# Tuning a minibinder against Btr

The target is Btr, a helix-turn-helix transcriptional activator from Bacteroidota, possibly just one domain of the protein.

Target sequence: MNTQKSPSQYAFLLHISTPYLNESVKSATGFTAGYWIQYEIILEAKRLLFYTDMNIKEISFKLGYEDYSYFTRLFTKIAGASPLQFRKNYQK

Starting binder, 66 residues: MDEERRAIILALLLTSPKVIEYKKRGASEEEITELIRERFEVPLEIMKRRGIDISEEEIIEVLLSL

Backbone model:
Amino acid sequence: MNTQKSPSQYAFLLHISTPYLNESVKSATGFTAGYWIQYEIILEAKRLLFYTDMNIKEISFKLGYEDYSYFTRLFTKIAGASPLQFRKNYQK
Amino acid sequence: MDEERRAIILALLLTSPKVIEYKKRGASEEEITELIRERFEVPLEIMKRRGIDISEEEIIEVLLSL
Repeated sequence: MNTQKSPSQYAFLLHISTPYLNESVKSATGFTAGYWIQYEIILEAKRLLFYTDMNIKEISFKLGYEDYSYFTRLFTKIAGASPLQFRKNYQK
Repeated sequence: MDEERRAIILALLLTSPKVIEYKKRGASEEEITELIRERFEVPLEIMKRRGIDISEEEIIEVLLSL
């Protein structure tokens, strides 16, 4: 789990409703706030695959995901390739 | 900056805890700029194709106002 505040926590602190923020980003980008949060997590997973020898189970745990199978599917959806394919294609 | 643009930028920034954490820790403006460029290149390009031309500078301006 990331130790930083979630979008809803920041929205609360800034007195902005979470639905308003989600609608704003979805209207502008076509993707939800949740999608973009996951996008950043997968960017970090890509960096870990490229710069370290960590396997995807270790990476998923580091990034706060207990379900390795779910994390692999999420990575594949966002990155367009499985974690193993990604590492093989983009060697450090 | 109008309220609608600011809301879009705030929502994008709030999807990136890393950018906000760098600002809170006093990272240099150069480090923040590079991180914003890397993180938001894709959503900015998508928005541009959808007719919304928000710049990296506008994102930085909103971030520094937090």

The binder's first helix lies across the target's Tyr20, Leu21 and Val25. Its Ser16, Lys18 and Arg39 converge on the target's Glu40, and its third helix covers the target's Trp36 and Thr29. Every structure and outcome here is computed, and none is measured.

Each round changes the running best, which begins as this design.

## Round 1: leucine 10 to phenylalanine, proline 17 to aspartate

The binder's Leu10 grazes the target's Leu21, and Pro17 grazes the target's Glu40. The variant's predicted grip loosens.

Phe10 adds little, Asp17 finds no steady partner, and binder Lys18 loses its bonds to the target's Glu40 and Glu44. An acid may be unwelcome near those glutamates, though either substitution could be responsible.

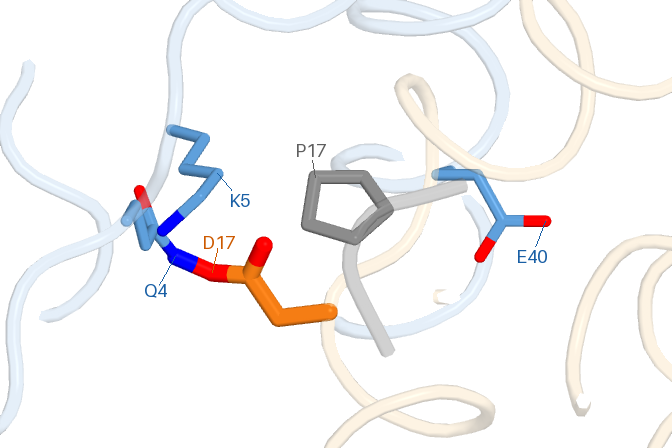
Proline 17 (old side chain, gray) to aspartate (new, orange), with the target's Gln4, Lys5 and Glu40 in blue. These views use one predicted model apiece and draw its polar contacts as dashes; the text counts only contacts that most of the models share.

## Round 2: leucine 14 to methionine

The binder's Leu14 packs against the target's own Leu14. Following the substitution, the complex shows essentially unchanged predicted binding.

Methionine only brushes the target's Ile16 and Leu21, but similar size and greasiness may be enough here. Leucine stays.

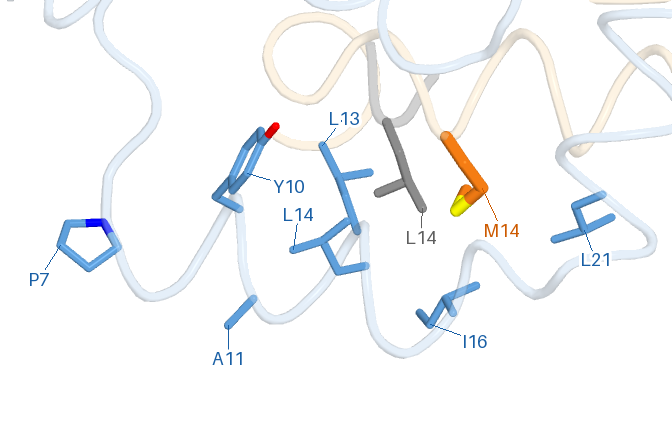
Leucine 14 to methionine, near the target's Tyr10, Leu14, Ile16 and Leu21.

## Round 3: alanine 7 to leucine, glutamate 38 to aspartate

Binder Ala7 rests on the target's Tyr20, while Glu38 forms a salt bridge with the target's Arg47. With both substitutions, predicted binding weakens sharply.

Asp38 keeps the bridge and Leu7 adds the target's Ile16, but binder Ile8 and Ala11 lose packing. The first helix may have shifted, though neither substitution is tested alone.

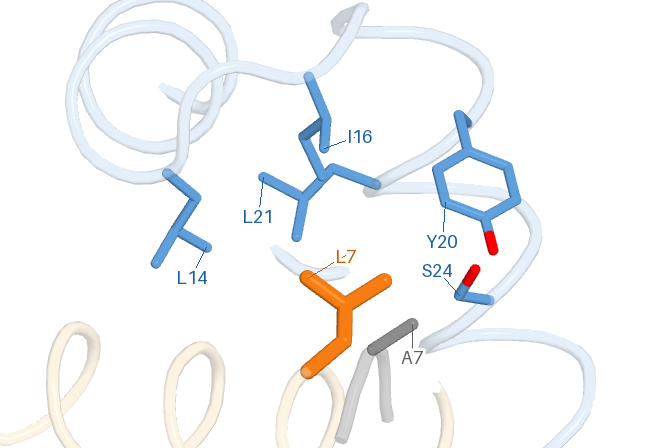
Alanine 7 to leucine, beside the target's Ile16, Tyr20 and Ser24.

## Round 4: lysine 18 to tyrosine, arginine 50 to serine

The binder's Lys18 makes a salt bridge to the target's Glu44 and a backbone hydrogen bond to Glu40. Binder Arg50 hydrogen-bonds to the target backbone at Ser27 and Ala28 and packs on Thr29. Once both substitutions are in, affinity is expected to be lower.

Tyr18 hydrogen-bonds to the target's Gln4 instead, and Ser50 hardly reaches Ala28. Polar links vanish at both sites, so either could matter.

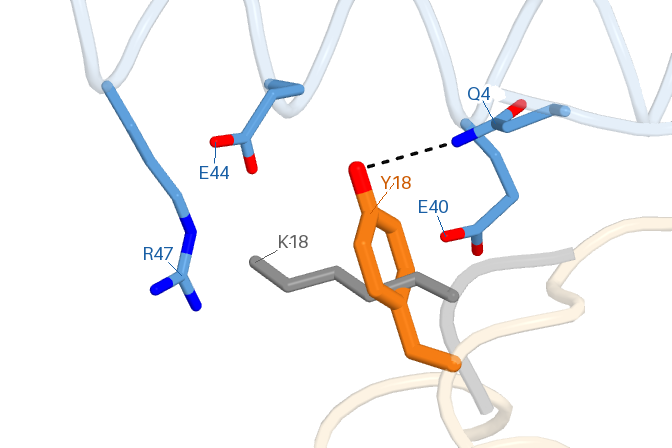
Lysine 18 to tyrosine, with the target's Gln4, Glu40, Glu44 and Arg47.

## Round 5: proline 43 to isoleucine

Pro43, in the binder's third helix, sits against the target's Trp36. The modelled grip loosens greatly.

Isoleucine still meets Trp36, yet binder Ile8 and Ala11 lose contacts over on the first helix. Proline's compact ring, or the bend it encourages, may set how both helices sit.

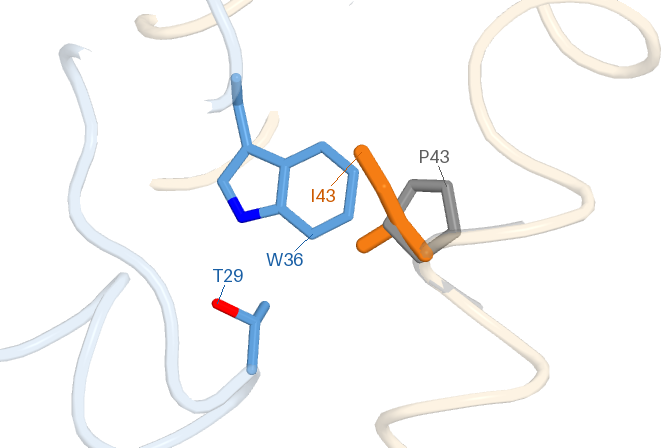
Proline 43 to isoleucine, near the target's Thr29 and Trp36.

## Round 6: glutamate 21 to tyrosine, arginine 50 to isoleucine

Binder Glu21 has no steady target contact, while Arg50 holds the target backbone at Ser27 and Ala28. Following these substitutions, predicted binding is severely impaired.

The complex cannot be modelled with confidence, leaving no contacts to explain the drop.

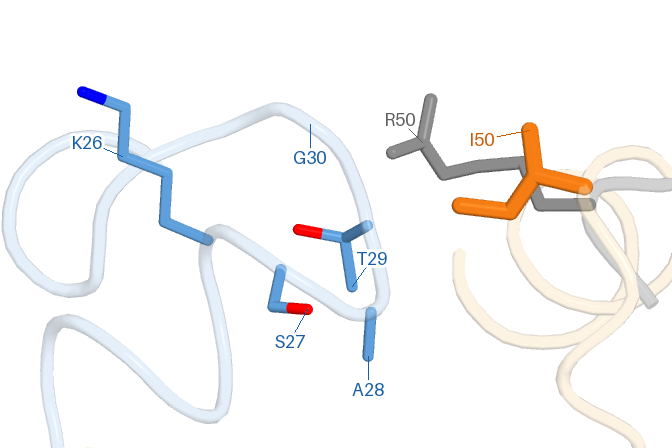
Arginine 50 to isoleucine, laid onto the earlier design's pose beside the target's Ser27, Ala28 and Thr29.

## Round 7: glutamate 38 to arginine

The binder's Glu38 pairs with the target's Arg47. With this charge reversal, predicted binding improves, and the variant becomes the running best.

The salt bridge is gone, and Arg38 just skims the target's Leu43. Binder Thr15 and Pro17 gain packing on the target's Val25 and Ile37, while Ile8 and Ala11 lose some. These contacts do not clearly explain the gain, but the bridge appears dispensable.

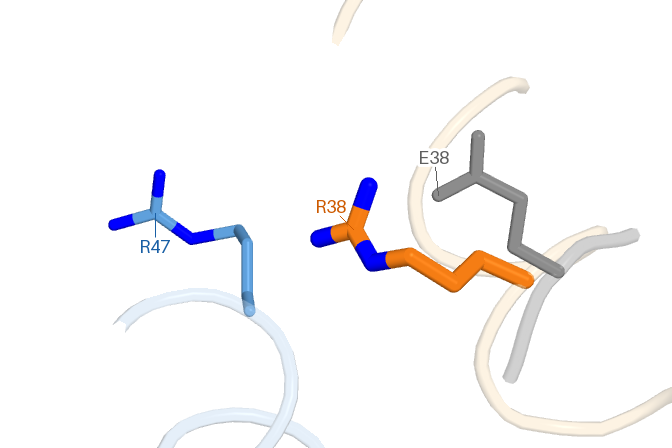
Glutamate 38 to arginine, with the target's Arg47.

## Round 8: threonine 15 to valine

Binder Thr15 nestles among the target's Val25, Ala33 and Trp36. Once valine is in the sequence, expected affinity is lower.

Valine keeps the first two contacts but loses Trp36, and binder Lys18 loses its salt bridge. The two side chains are nearly the same shape, so threonine's hydroxyl may help organize this region. Threonine stays.

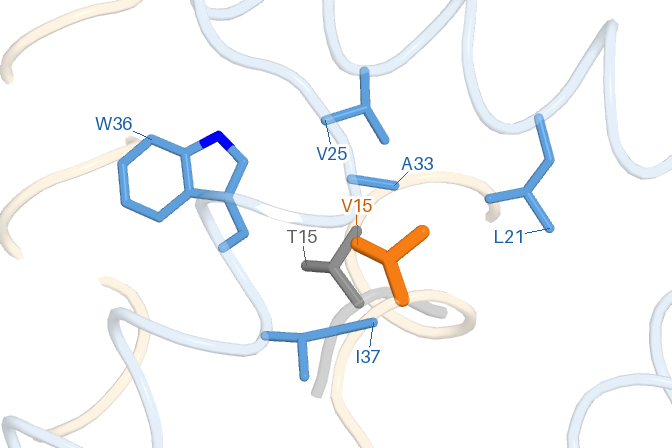
Threonine 15 to valine, among the target's Val25, Ala33 and Trp36.

## Round 9: serine 16 to glutamine, valine 42 to proline

The binder's Ser16 hydrogen-bonds to the target's Glu40, and Val42 leans on the target's Trp36 and Tyr39. The variant's computed grip loosens considerably.

Both replacements keep those partners, but packing shifts around binder positions 14 to 17. A second proline beside Pro43 could strain the helix, although glutamine's bulk may also contribute.

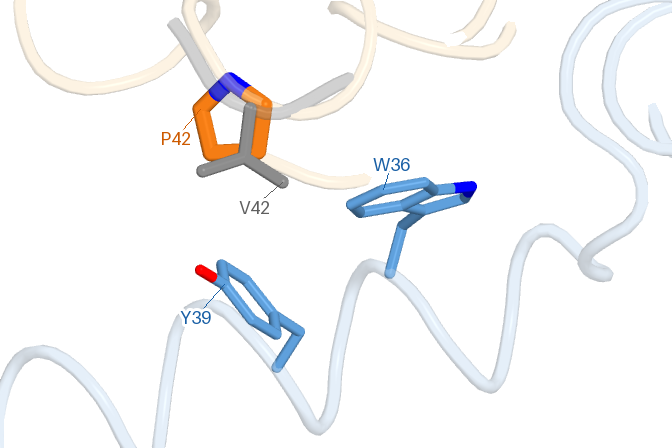
Valine 42 to proline, against the target's Trp36 and Tyr39.

## Round 10: arginine 39 to phenylalanine, arginine 50 to asparagine

Binder Arg39 forms a salt bridge with the target's Glu40 and a hydrogen bond to the backbone of Trp36. Arg50 still bonds to the target's Ser27 and Ala28. Following both substitutions, the complex shows much poorer predicted binding.

Phe39 lies against the target's Glu40 and Leu43 but replaces neither polar bond, plausibly a poor trade beside an acid. Asn50 keeps only the bond to Ala28.

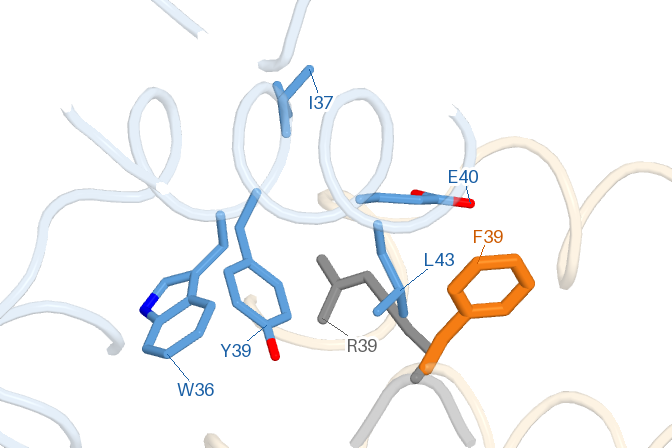
Arginine 39 to phenylalanine, near the target's Trp36, Glu40 and Leu43.

## Round 11: serine 16 to valine

Ser16, in a binder loop, offers its hydroxyl to the target's Glu40. With valine there, modelled binding weakens.

Valine touches Glu40 without hydrogen-bonding, and binder Lys18 loses its backbone bond to the same residue. A small polar side chain probably suits this spot best.

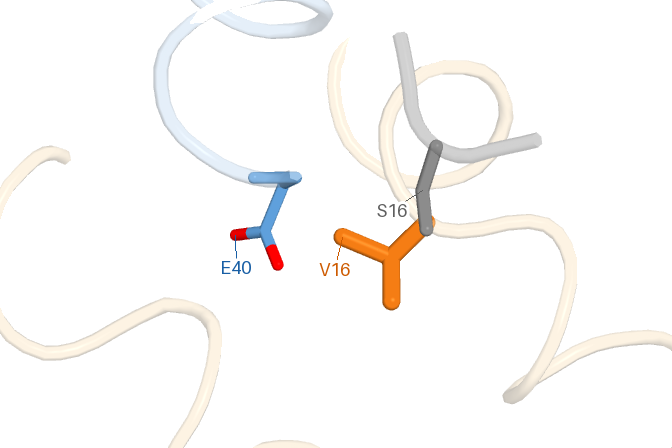
Serine 16 to valine, beside the target's Glu40.

## Round 12: arginine 50 to asparagine

Binder Arg50 contacts the target's Ser27, Ala28 and Thr29. Once asparagine alone is in the sequence, predicted affinity is about the same, so arginine stays.

Asn50 retains the backbone bond to Ala28, and binder Ile46 picks up the target's Phe31. This tolerance points to Phe39 as the main problem in round 10.

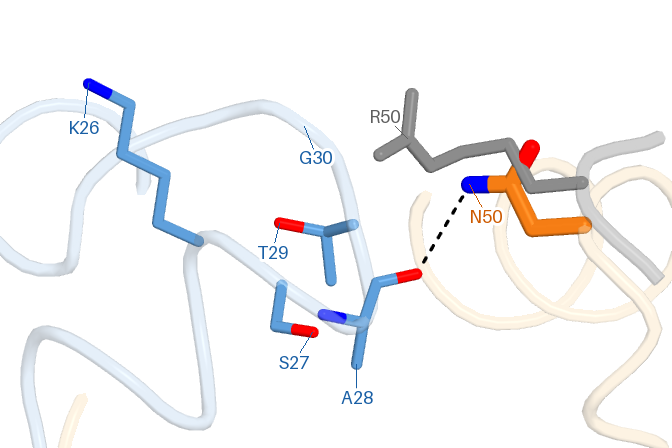
Arginine 50 to asparagine, with the target's Ser27, Ala28 and Thr29.

## Round 13: alanine 11 to valine, proline 43 to valine

The binder's Ala11 now lightly touches the target's Leu21, Ser24 and Val25, and Pro43 rests on the target's Trp36. The predicted grip loosens drastically.

No reliable pose emerges, so contacts offer no explanation. Losing proline was costly in round 5, but crowding at position 11 is also possible.

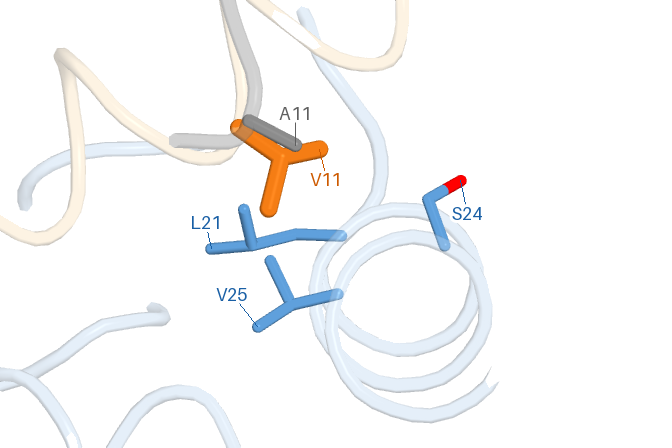
Alanine 11 to valine, laid onto the earlier design's pose near the target's Leu21, Ser24 and Val25.

## Round 14: isoleucine 46 to leucine

Binder Ile46 fits against the target's Thr29 and Trp36. Following the substitution, computed binding is largely unchanged.

Leucine keeps Trp36 and trades Thr29 for Phe31, suggesting that this patch accepts either hydrophobic shape. Isoleucine stays.

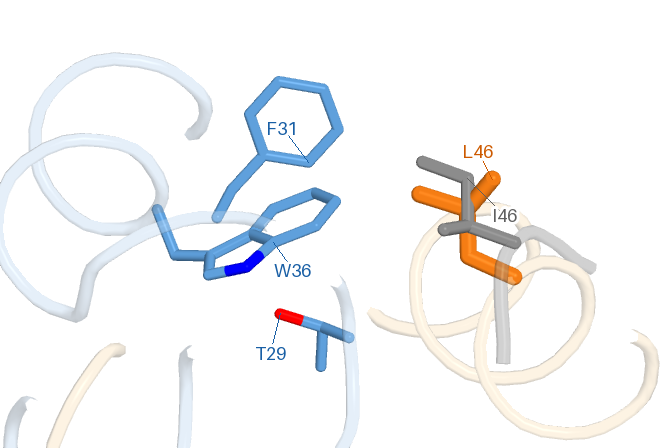
Isoleucine 46 to leucine, among the target's Thr29, Phe31 and Trp36.

## Round 15: alanine 7 to tyrosine, lysine 24 to leucine

The binder's Ala7 touches the target's Tyr20, while Lys24 has no steady partner on the target. With both substitutions, predicted binding improves, and this becomes the running best.

Tyr7 spreads over the target's Thr18, Pro19 and Ser24 and hydrogen-bonds to Pro19's backbone. Leu24 brushes the target's Tyr10, Leu13 and Leu14, and binder Ile20 now packs on that Leu14. Either substitution may help extend the interface.

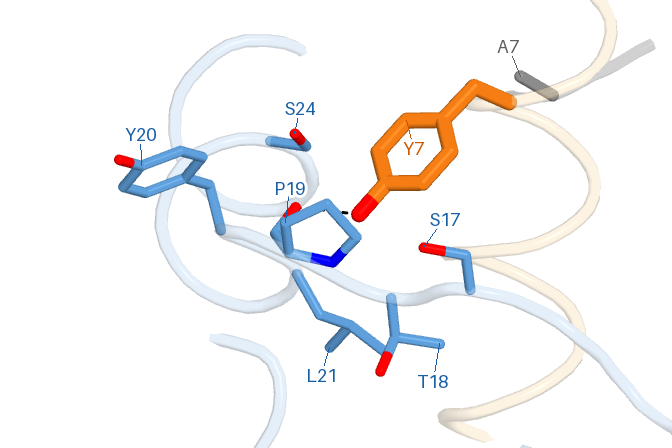
Alanine 7 to tyrosine, with the target's Thr18, Pro19, Tyr20 and Ser24.

## Round 16: tyrosine 7 to valine

Binder Tyr7 covers the target's Thr18, Pro19 and Ser24. Once valine takes its place, affinity is predicted to be lower.

Valine meets only the target's Tyr20, and binder Ile20 and Glu21 lose contacts with the target's Leu14 and Tyr10. With Leu24 unchanged, this supports a role for tyrosine itself, probably through its reach and hydrogen bond.

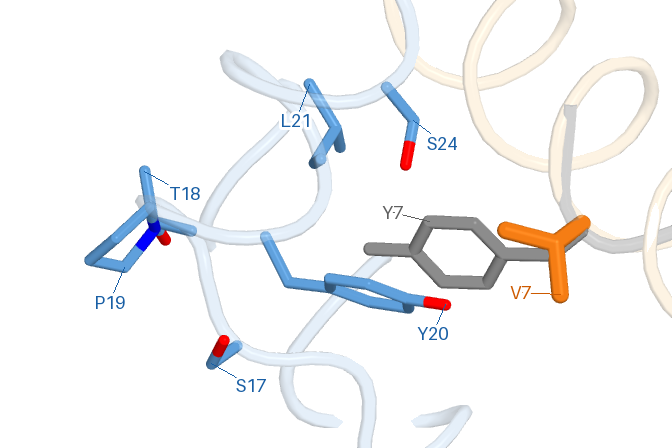
Tyrosine 7 to valine, near the target's Thr18, Pro19, Tyr20 and Ser24.

## Round 17: glutamate 21 to glutamine, arginine 50 to tyrosine

Binder Glu21 now packs against and hydrogen-bonds to the target's Tyr10, while Arg50 bonds to the target backbone at Ser27 and Ala28. The variant's modelled grip loosens.

Gln21 only grazes the target's Gln4 and Tyr10, and Tyr50 lies on Ala28 and Thr29 without bonding. Lost hydrogen bonds at either site could account for it.

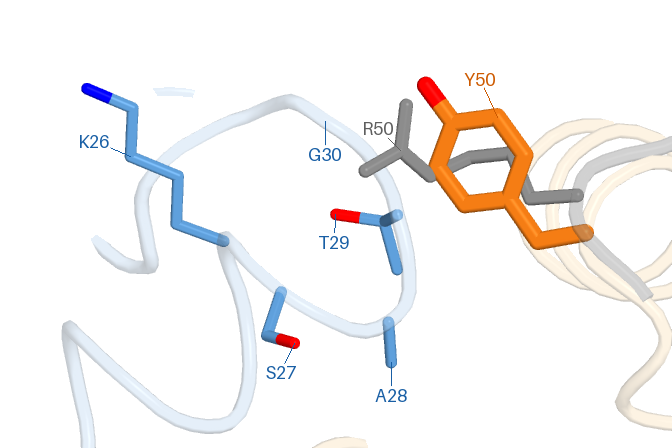
Arginine 50 to tyrosine, beside the target's Ser27, Ala28 and Thr29.

## The final design

The best design is the one from round 15, carrying alanine 7 to tyrosine, lysine 24 to leucine and glutamate 38 to arginine. It is predicted to bind far better than the start, with a confidently modelled interface.

Final sequence: MDEERRYIILALLLTSPKVIEYKLRGASEEEITELIRRRFEVPLEIMKRRGIDISEEEIIEVLLSL

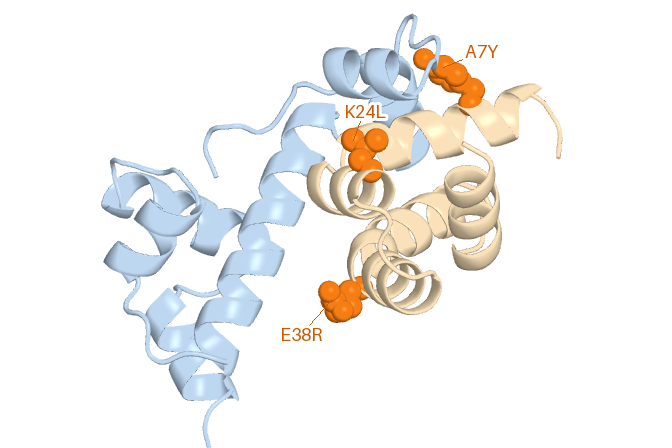
The final complex, with the target in pale blue, the binder in pale orange and the substituted side chains as orange spheres.

## What this target wants

Around the target's Glu40 and Glu44, the predictions favor polar partners: a small hydrogen-bonding serine at binder position 16, arginine at 39 and probably lysine at 18. Hydrophobic replacements at 16 and 39 are best avoided. A salt bridge to the target's Arg47 seems unnecessary, since arginine at 38 is preferred over glutamate despite the like charge.

Against the target's Trp36, they favor compact packing from binder Thr15, Val42 and Pro43, with isoleucine or leucine at 46. Valine at 15 and isoleucine at 43 are disfavored, and a proline at 42 looks risky. Binder position 50 accepts arginine or asparagine, both able to hydrogen-bond to the target backbone.

Near the target's Pro19, the predictions favor tyrosine at binder position 7 over a smaller aliphatic residue. That comes with a medium hydrophobic side chain at 14 and, less certainly, leucine at 24 and glutamate at 21, facing the target's Tyr10.